The starting design was a 75-residue minibinder, modeled against a DUF1934 domain-containing protein from Oscillospiraceae.

Target sequence: MDIKDVDIKLVSRQYEDFDDDPANYEQTEVLSVGTYKKTADGYVIEYEESEATGFEGCTTRIESFGKKKVVMSRRGSVSSELVIEPGEKHHCVYGTLYGNFEVGVEARKVSDKLTDDGGRLTFTYVVDVNSGLIGTFDIDIQLKIR

Starting binder sequence: GIPPEARQLAEELLKILAALGVPSQNVRAEIIEGLEGDETTWDVRVLDRRGRVLLSQKDSARQREIYRRKQEAAQ

The predicted pose of the binder on its target:
């Protein structure tokens, strides 16, 4: 499988509520160069984060599995793995010296329009911690082969 | 001054939010001093840009106890 260099435009919108209220969101835009390769079940996108993204010191990996799911992970200064799978709510516990935080991730949708020549991947997930809503996230990724 | 443990917890809470996709520019940490009787207490909070509390030390302490009980019951 060939690894290709890609231009990445990622737009993240974070909403306070379950509904996608267009008036109440925070937006972050990432313009980066990364790698793109085909896997047996989809594609893998990797890129390094910067201070502008709020995740400086991390390498972000996004693996698509068609419309079935997306696995978004970070390694480096932060380690994480989010499984965005419609129809499934995933739980994990983050322990601290002063107590635990139970996290739920509920996927709403995945739209995978990636091809060998790049394309577009979008997905929406809802995050809660200790049963309190953190927010809803819309991720929109557009790739162009360099 | 502010205990080192409170600063450490604030950093841990910010890392939890980062792991979940909340970028650092969208949140801030606060350390709130209080009193229970004669003892100084600390609540460590992370807030969004509008001042909503997303995470706090009180919530983490309660969940640690619940988690510990679940682990003991699963023996």
């Amino acid at each position: 499988m060939d690894i290709k260099d890609v231009d990445i435009k990622l737009v993240s919108r974070q909403y306070e509520d379950f509904d996608d209220d267009p008036a109440n969101y925070e937006q972050t835009e990432v313009l980066s160069v990364g790698t793109y390769k085909k896997t047996a079940d989809g594609y893998v996108i990797e890129y390094e984060e910067s201070e502008a993204t709020g995740f400086e010191g991390c390498t972000t990996r996004i693996e698509s599995f068609g419309k079935k799911k997306v696995v978004m992970s970070r390694r480096g200064s932060v380690s994480s793995e989010l499984v965005i799978e419609p129809g499934e709510k995933h739980h994990c516990v983050y322990g601290t010296l002063y107590g635990n935080f139970e996290v739920g991730v509920e996927a709403r949708k995945v739209s995978d329009k990636l091809t060998d020549d790049g394309g577009r991947l979008t997905f929406t997930y809802v995050v809660d911690v200790n049963s309190g809503l953190i927010g809803t996230f819309d991720i929109d990724i557009q790739l162009k082969i360099r | 001054g502010i205990p080192p443990e409170a600063r450490q917890l604030a950093e841990e809470l910010l890392k939890i939010l980062a792991a979940l996709g909340v970028p650092s520019q969208n949140v801030r940490a606060e350390i709130i001093e209080g009193l229970e009787g004669d003892e100084t207490t600390w609540d460590v909070r992370v807030l969004d840009r509008r001042g909503r509390v997303l995470l706090s030390q009180k919530d983490s302490a309660r969940q640690r106890e619940i988690y510990r009980r679940k682990q003991e019951a699963a023996q």

The binder's first helix lay along a largely hydrophobic surface, with L9, L13, I16 and L20 covering target residues Y94, T96, Y98, F101, V103 and V127. In the following loop, binder V22 and P23 met target F137 and F55, while L55 in the binder's third strand rested on target F101 and V129. Three binder arginines, R49, R50 and R52, formed salt bridges with an acidic patch made of target E16 and E26.

All structures and binding effects described here were computed, and none was tested by experiment.

## Mutant 1: Q57→W and Y67→V

Combining Q57→W in the third strand with Y67→V in the second helix gave a predicted gain. Neither original residue had touched the target consistently. W57 lay against target Y98 and hydrogen-bonded to its backbone, while V67 met target L97 and Y98. Covering these greasy loop residues probably outweighed a few contacts lost elsewhere, although neither substitution could be credited alone. This mutant became the parent, the design on which the next substitutions were made.

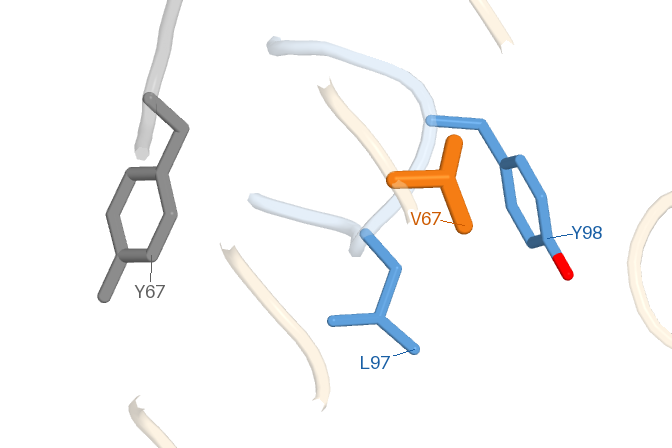
Binder Y67→V beside target L97 and Y98, with the old binder overlaid on the new pose, the old side chain gray, the new one orange and target residues blue. Only one of the repeated predictions is pictured each time, with dashes for its possible hydrogen bonds; a bond that most other predictions lack is treated as absent in the text.

## Mutant 2: R64→V

R64→V, in the second helix, made predicted binding much weaker. The arginine had no stable partner in the parent, and the valine reached target F101. However, binder W57 and R52 lost hydrogen bonds to the backbones of target Y98 and L133, and binder V67 left target Y98. In this setting, the new contact seemed to cost more valuable ones, and the parent was kept.

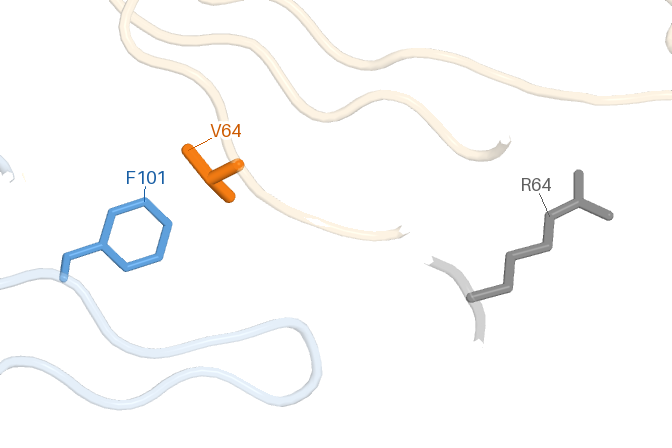
Binder R64→V near target F101, with the old binder overlaid on the new pose.

## Mutant 3: Q8→L

Computed binding was essentially unchanged by Q8→L in the first helix. The glutamine had only grazed target L97 and Y98, and the leucine found no lasting contact. A hydrophobic side chain generally helps when it buries surface, which this one apparently did not. The parent retained Q8.

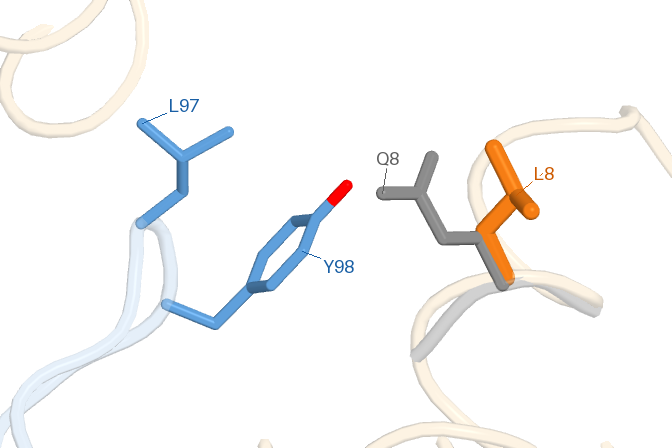
Binder Q8→L with target L97 and Y98.

## Mutant 4: Q25→N

Q25→N, in the loop after the first helix, was computed to be unfavorable. The glutamine had hydrogen-bonded to target T28, whereas the asparagine merely brushed target G54. Asparagine carries the same amide on a chain one carbon shorter, so it probably fell short of the threonine. Q25 stayed.

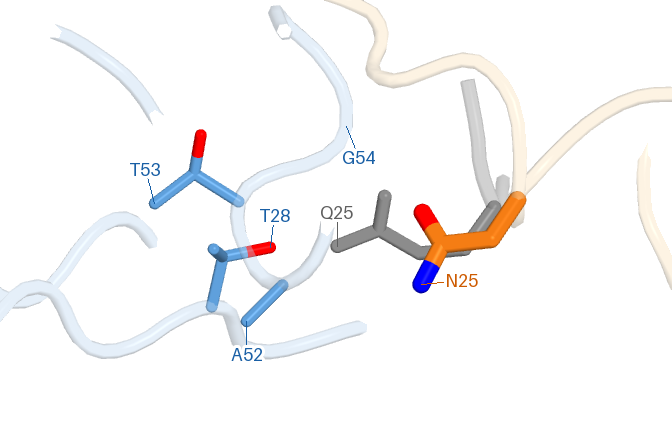
Binder Q25→N among target T28, A52, T53 and G54.

## Mutant 5: K15→G and A19→L

Together, K15→G and A19→L in the first helix produced a large predicted loss. In the parent, K15 had skimmed target S77 and V78, and A19 had sat against target Y94 with a backbone hydrogen bond to target S80. The mutant could not be placed reliably, leaving its contacts unknown. Glycine may have loosened the helix, or leucine may have crowded a tight site. Neither was kept.

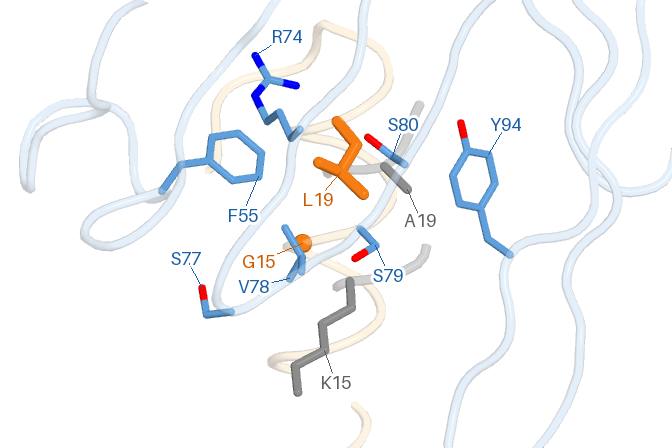
Binder K15→G and A19→L, with target residues including S77, V78, S80 and Y94.

## Mutant 6: E5→S, W57→Q and R64→V

The mutant carrying E5→S, W57→Q and R64→V was predicted to bind better. Back at position 57, glutamine traded tryptophan's contacts with target Y98 for a hydrogen bond to target T96 and packing against T96 and F101. Binder E5, in the first helix, had made a backbone hydrogen bond to target Y98, which the new S5 and V64 touched only lightly. Binder E12 and D59 also gained hydrogen bonds, to the target's L97 backbone and Y98 respectively.

All three substitutions entered the parent, their separate contributions unresolved. R64→V had been strongly unfavorable alone, a reminder that a substitution's predicted effect need not foretell that of a combination containing it.

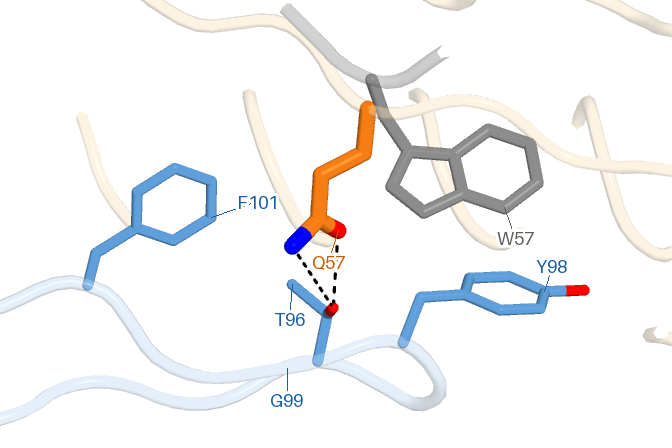
Binder W57→Q with target T96, Y98, G99 and F101.

## Mutant 7: Q57→E and D59→A

Pairing Q57→E with D59→A, in the loop after the third strand, left predicted binding about level. The old side chains' hydrogen bonds to target T96 and Y98 disappeared, but both new residues lay against target Y98, and E57 still met target F101. Binder S5 and V67 gained packing on the same target loop, which may have offset the missing polar contacts. The parent did not change.

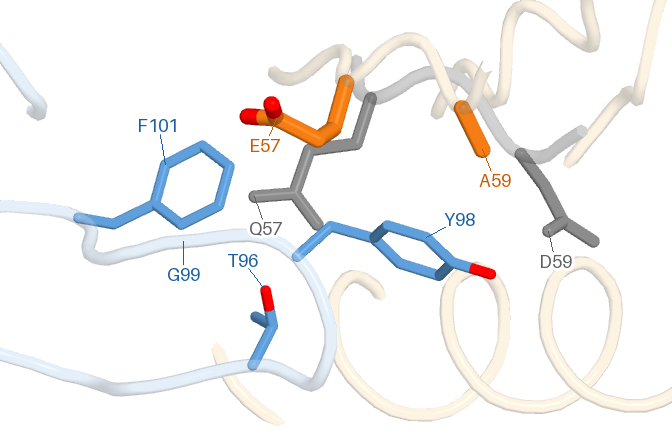
Binder Q57→E and D59→A beside target T96, Y98, G99 and F101.

## Mutant 8: P23→N and L54→Q

Computed binding went down sharply with P23→N and L54→Q. The loop proline had nestled against target G54 and F55. Asparagine instead hydrogen-bonded to target T28, and neighboring binder S24 lost its hydrogen bonds to target G54. In the third strand, Q54 leaned on target I134, which leucine had hardly reached. Losing a rigid proline plausibly unsettled the loop, though the strand substitution could also have contributed. Both were dropped.

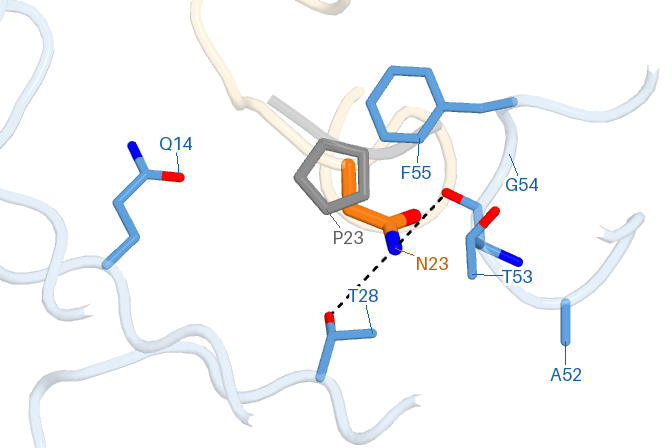
Binder P23→N, with target residues including T28, G54 and F55.

## Mutant 9: R52→Y and Q57→I

With R52→Y and Q57→I, the design was predicted to bind far worse. From its loop, R52 had formed a salt bridge with target E16 and hydrogen bonds to the backbones of target L133 and I134, while Q57 had bonded to target T96. No trustworthy arrangement emerged for the mutant complex. Removing the charge, the amide or both may have been responsible, and the parent stood.

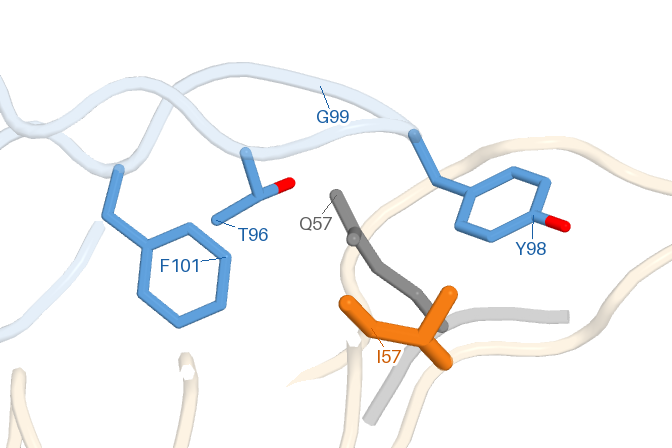
Binder Q57→I near target T96, Y98, G99 and F101.

## Mutant 10: D59→P

Predicted binding was stronger after D59→P. Proline gave up aspartate's hydrogen bond to target Y98 but stayed against that residue, and binder S5 and V67 gained packing with target Y98 and L97 respectively. Similar contacts had appeared in the neutral mutant containing A59, so proline's advantage may have come from stiffening the binder loop. P59 was carried forward.

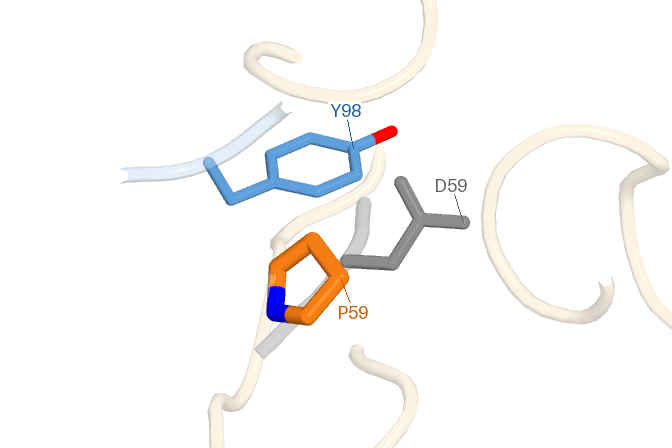
Binder D59→P beside target Y98.

## Mutant 11: A19→W

A19→W led to a predicted loss. Alanine had fitted against target Y94, whereas tryptophan spread over target F55, R74, V78 and S80 and made a backbone hydrogen bond to R74. Meanwhile, binder P23 lost target G54 and F55, and binder A18 lost target V78. The bulky ring appeared to win its contacts by displacing its neighbors, and the parent kept alanine.

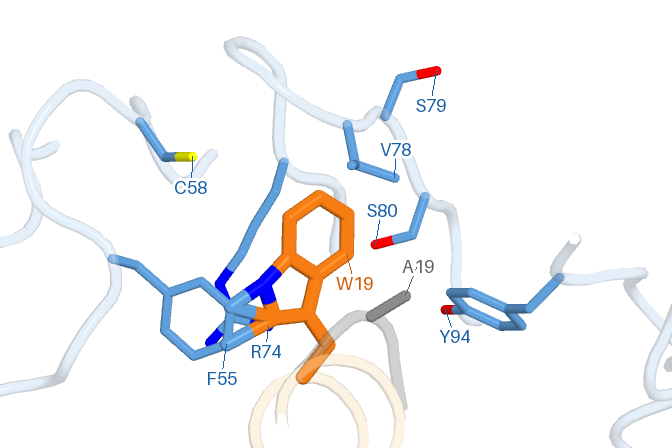
Binder A19→W among target residues including F55, R74, V78, S80 and Y94.

## Mutant 12: A6→V

A6→V, early in the first helix, was computed to be favorable. Alanine had made no consistent contact, and valine just reached target Y98, while binder V64 settled against the same tyrosine. The extra bulk may have made the enclosure around Y98 snugger, although such light contact was only a partial explanation. V6 joined the parent.

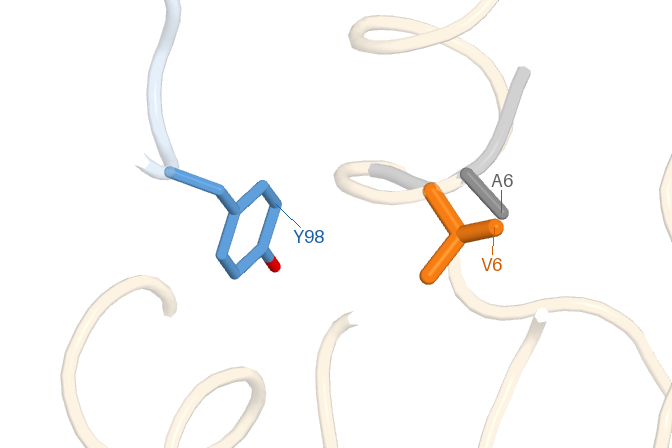
Binder A6→V near target Y98.

## Mutant 13: R52→K

R52→K made no appreciable difference to predicted binding. Lysine formed a salt bridge with target D17 in place of E16 and kept the hydrogen bond to the target backbone at L133, though not at I134. Either long, positive side chain seemed able to serve this acidic patch. The parent kept arginine.

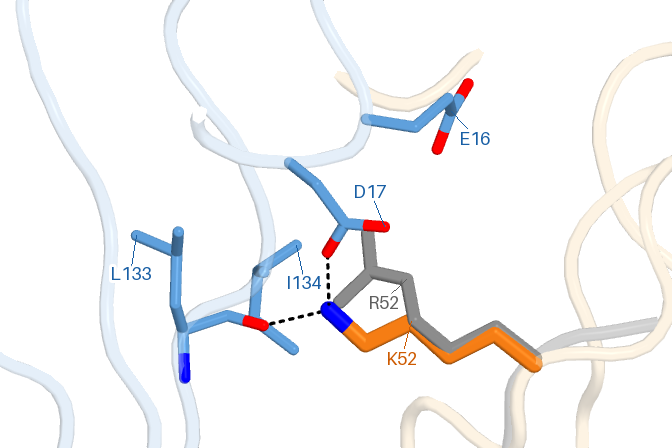
Binder R52→K with target E16, D17, L133 and I134.

## Mutant 14: N26→E

The loop substitution N26→E weakened predicted binding. Asparagine had hydrogen-bonded to target Q14 while resting against the target's own E26. The new glutamate lost that bond and put two negative charges side by side, and binder S24 lost its hydrogen bonds to target G54. Repulsion probably shifted the loop, and N26 was retained.

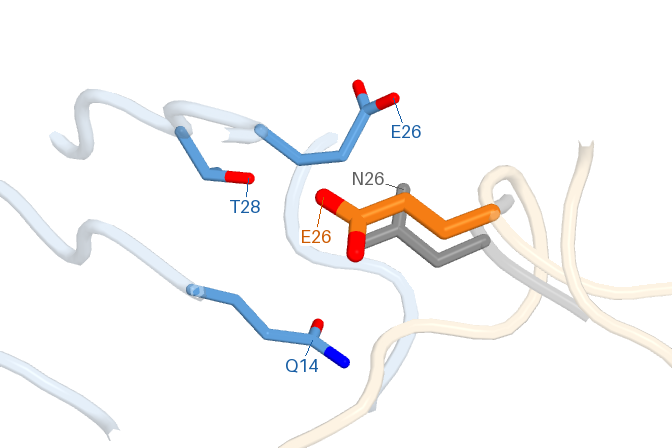
Binder N26→E beside target Q14, E26 and T28.

## Mutant 15: A19→Y

A large predicted loss followed A19→Y. Tyrosine preserved alanine's contact with target Y94 and added target S79 and S80. Yet binder L20 came off target Y94, and binder P23 and S24 lost contacts with target G54. As with tryptophan, a large residue here seemed to disturb the fit of the adjoining loop. A19 remained.

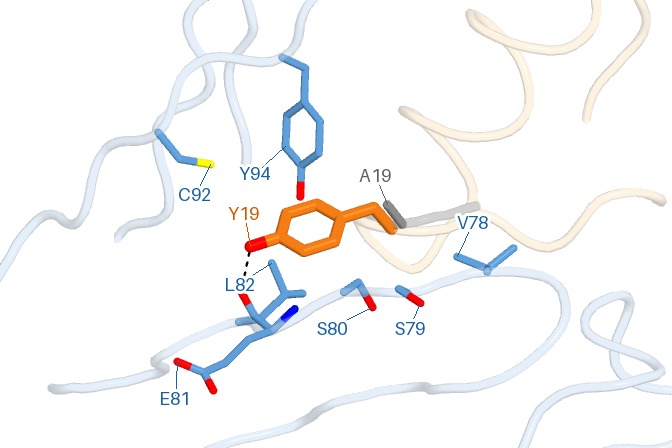
Binder A19→Y, with target residues including S79, S80 and Y94.

## Mutant 16: L9→M, R49→K and V67→L

The combination of L9→M, R49→K and V67→L was computed to be strongly unfavorable. In the first helix, M9 kept leucine's contact with target Y98 but lost target T96. K49 preserved the loop's salt bridge to target E26, and L67 in the second helix still met target L97 and Y98. These modest differences did not explain so large an effect or single out a cause. None of the three was kept.

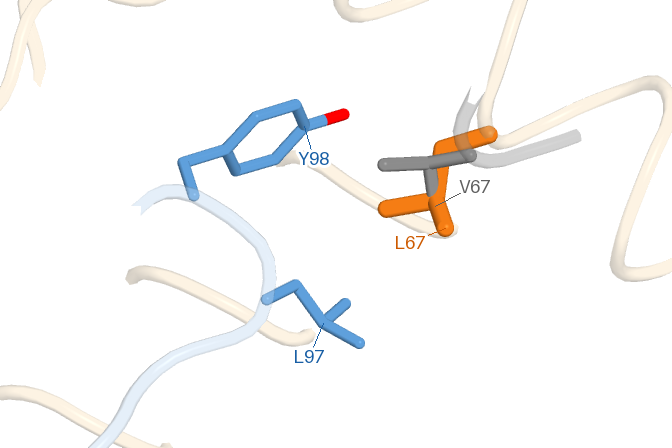
Binder V67→L beside target L97 and Y98.

## Mutant 17: S5→A

With S5→A, computed binding went down. Serine had both hydrogen-bonded to target Y98 and packed against it, whereas alanine offered only a backbone hydrogen bond. Binder Q8 and V64 also lost touch with target L97 and Y98 respectively. The small hydroxyl may have helped seat this target loop, and S5 stayed.

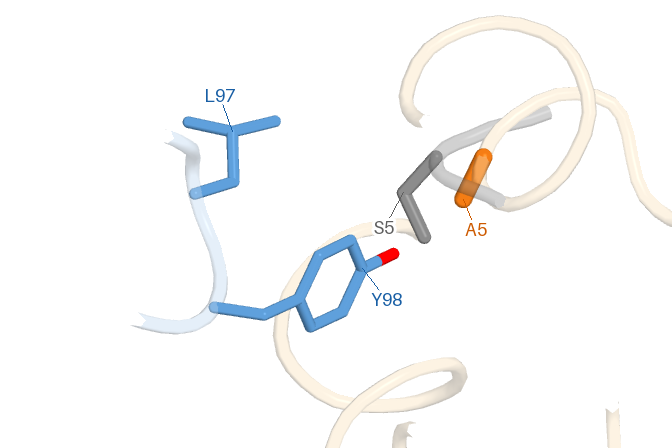
Binder S5→A with target L97 and Y98.

## The best design and what the target wanted

Mutant 12 ranked highest and was predicted to bind far better than the starting design. It differed from the start by E5→S, A6→V, D59→P, R64→V and Y67→V.

Final binder sequence: GIPPSVRQLAEELLKILAALGVPSQNVRAEIIEGLEGDETTWDVRVLDRRGRVLLSQKPSARQVEIVRRKQEAAQ

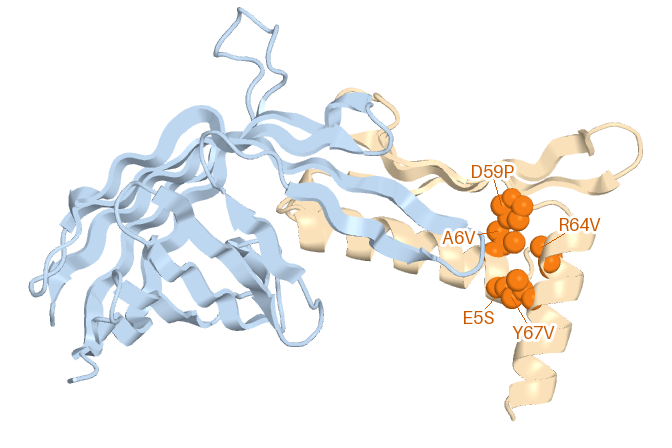
The whole final complex, with the target pale blue, the binder pale orange and side chains that differ from the start as orange spheres.

The predictions favored surrounding target L97 and Y98 with compact binder side chains: a hydrogen-bonding serine at 5, proline at 59 and valines at 6, 64 and 67, the last two having entered only in combinations. Binder L9, L13, I16, L20 and L55 carried the hydrophobic interface around target Y94, T96 and F101, although none was varied alone.

At the polar edges, the models favored neutral amides at binder 25 and 26, with glutamine's reach at 25, and accepted either arginine or lysine at 52. Binder Q57 bonded to target T96, R49 paired with target E26, and P23 and S24 held the binder loop against target G54.

The predictions argued against bulk at binder 19, a negative charge at binder 26 and disturbance of the loop around P23. They also cautioned against judging a side chain by its own new contacts, since several mutants that gained some lost others elsewhere and were predicted to bind worse.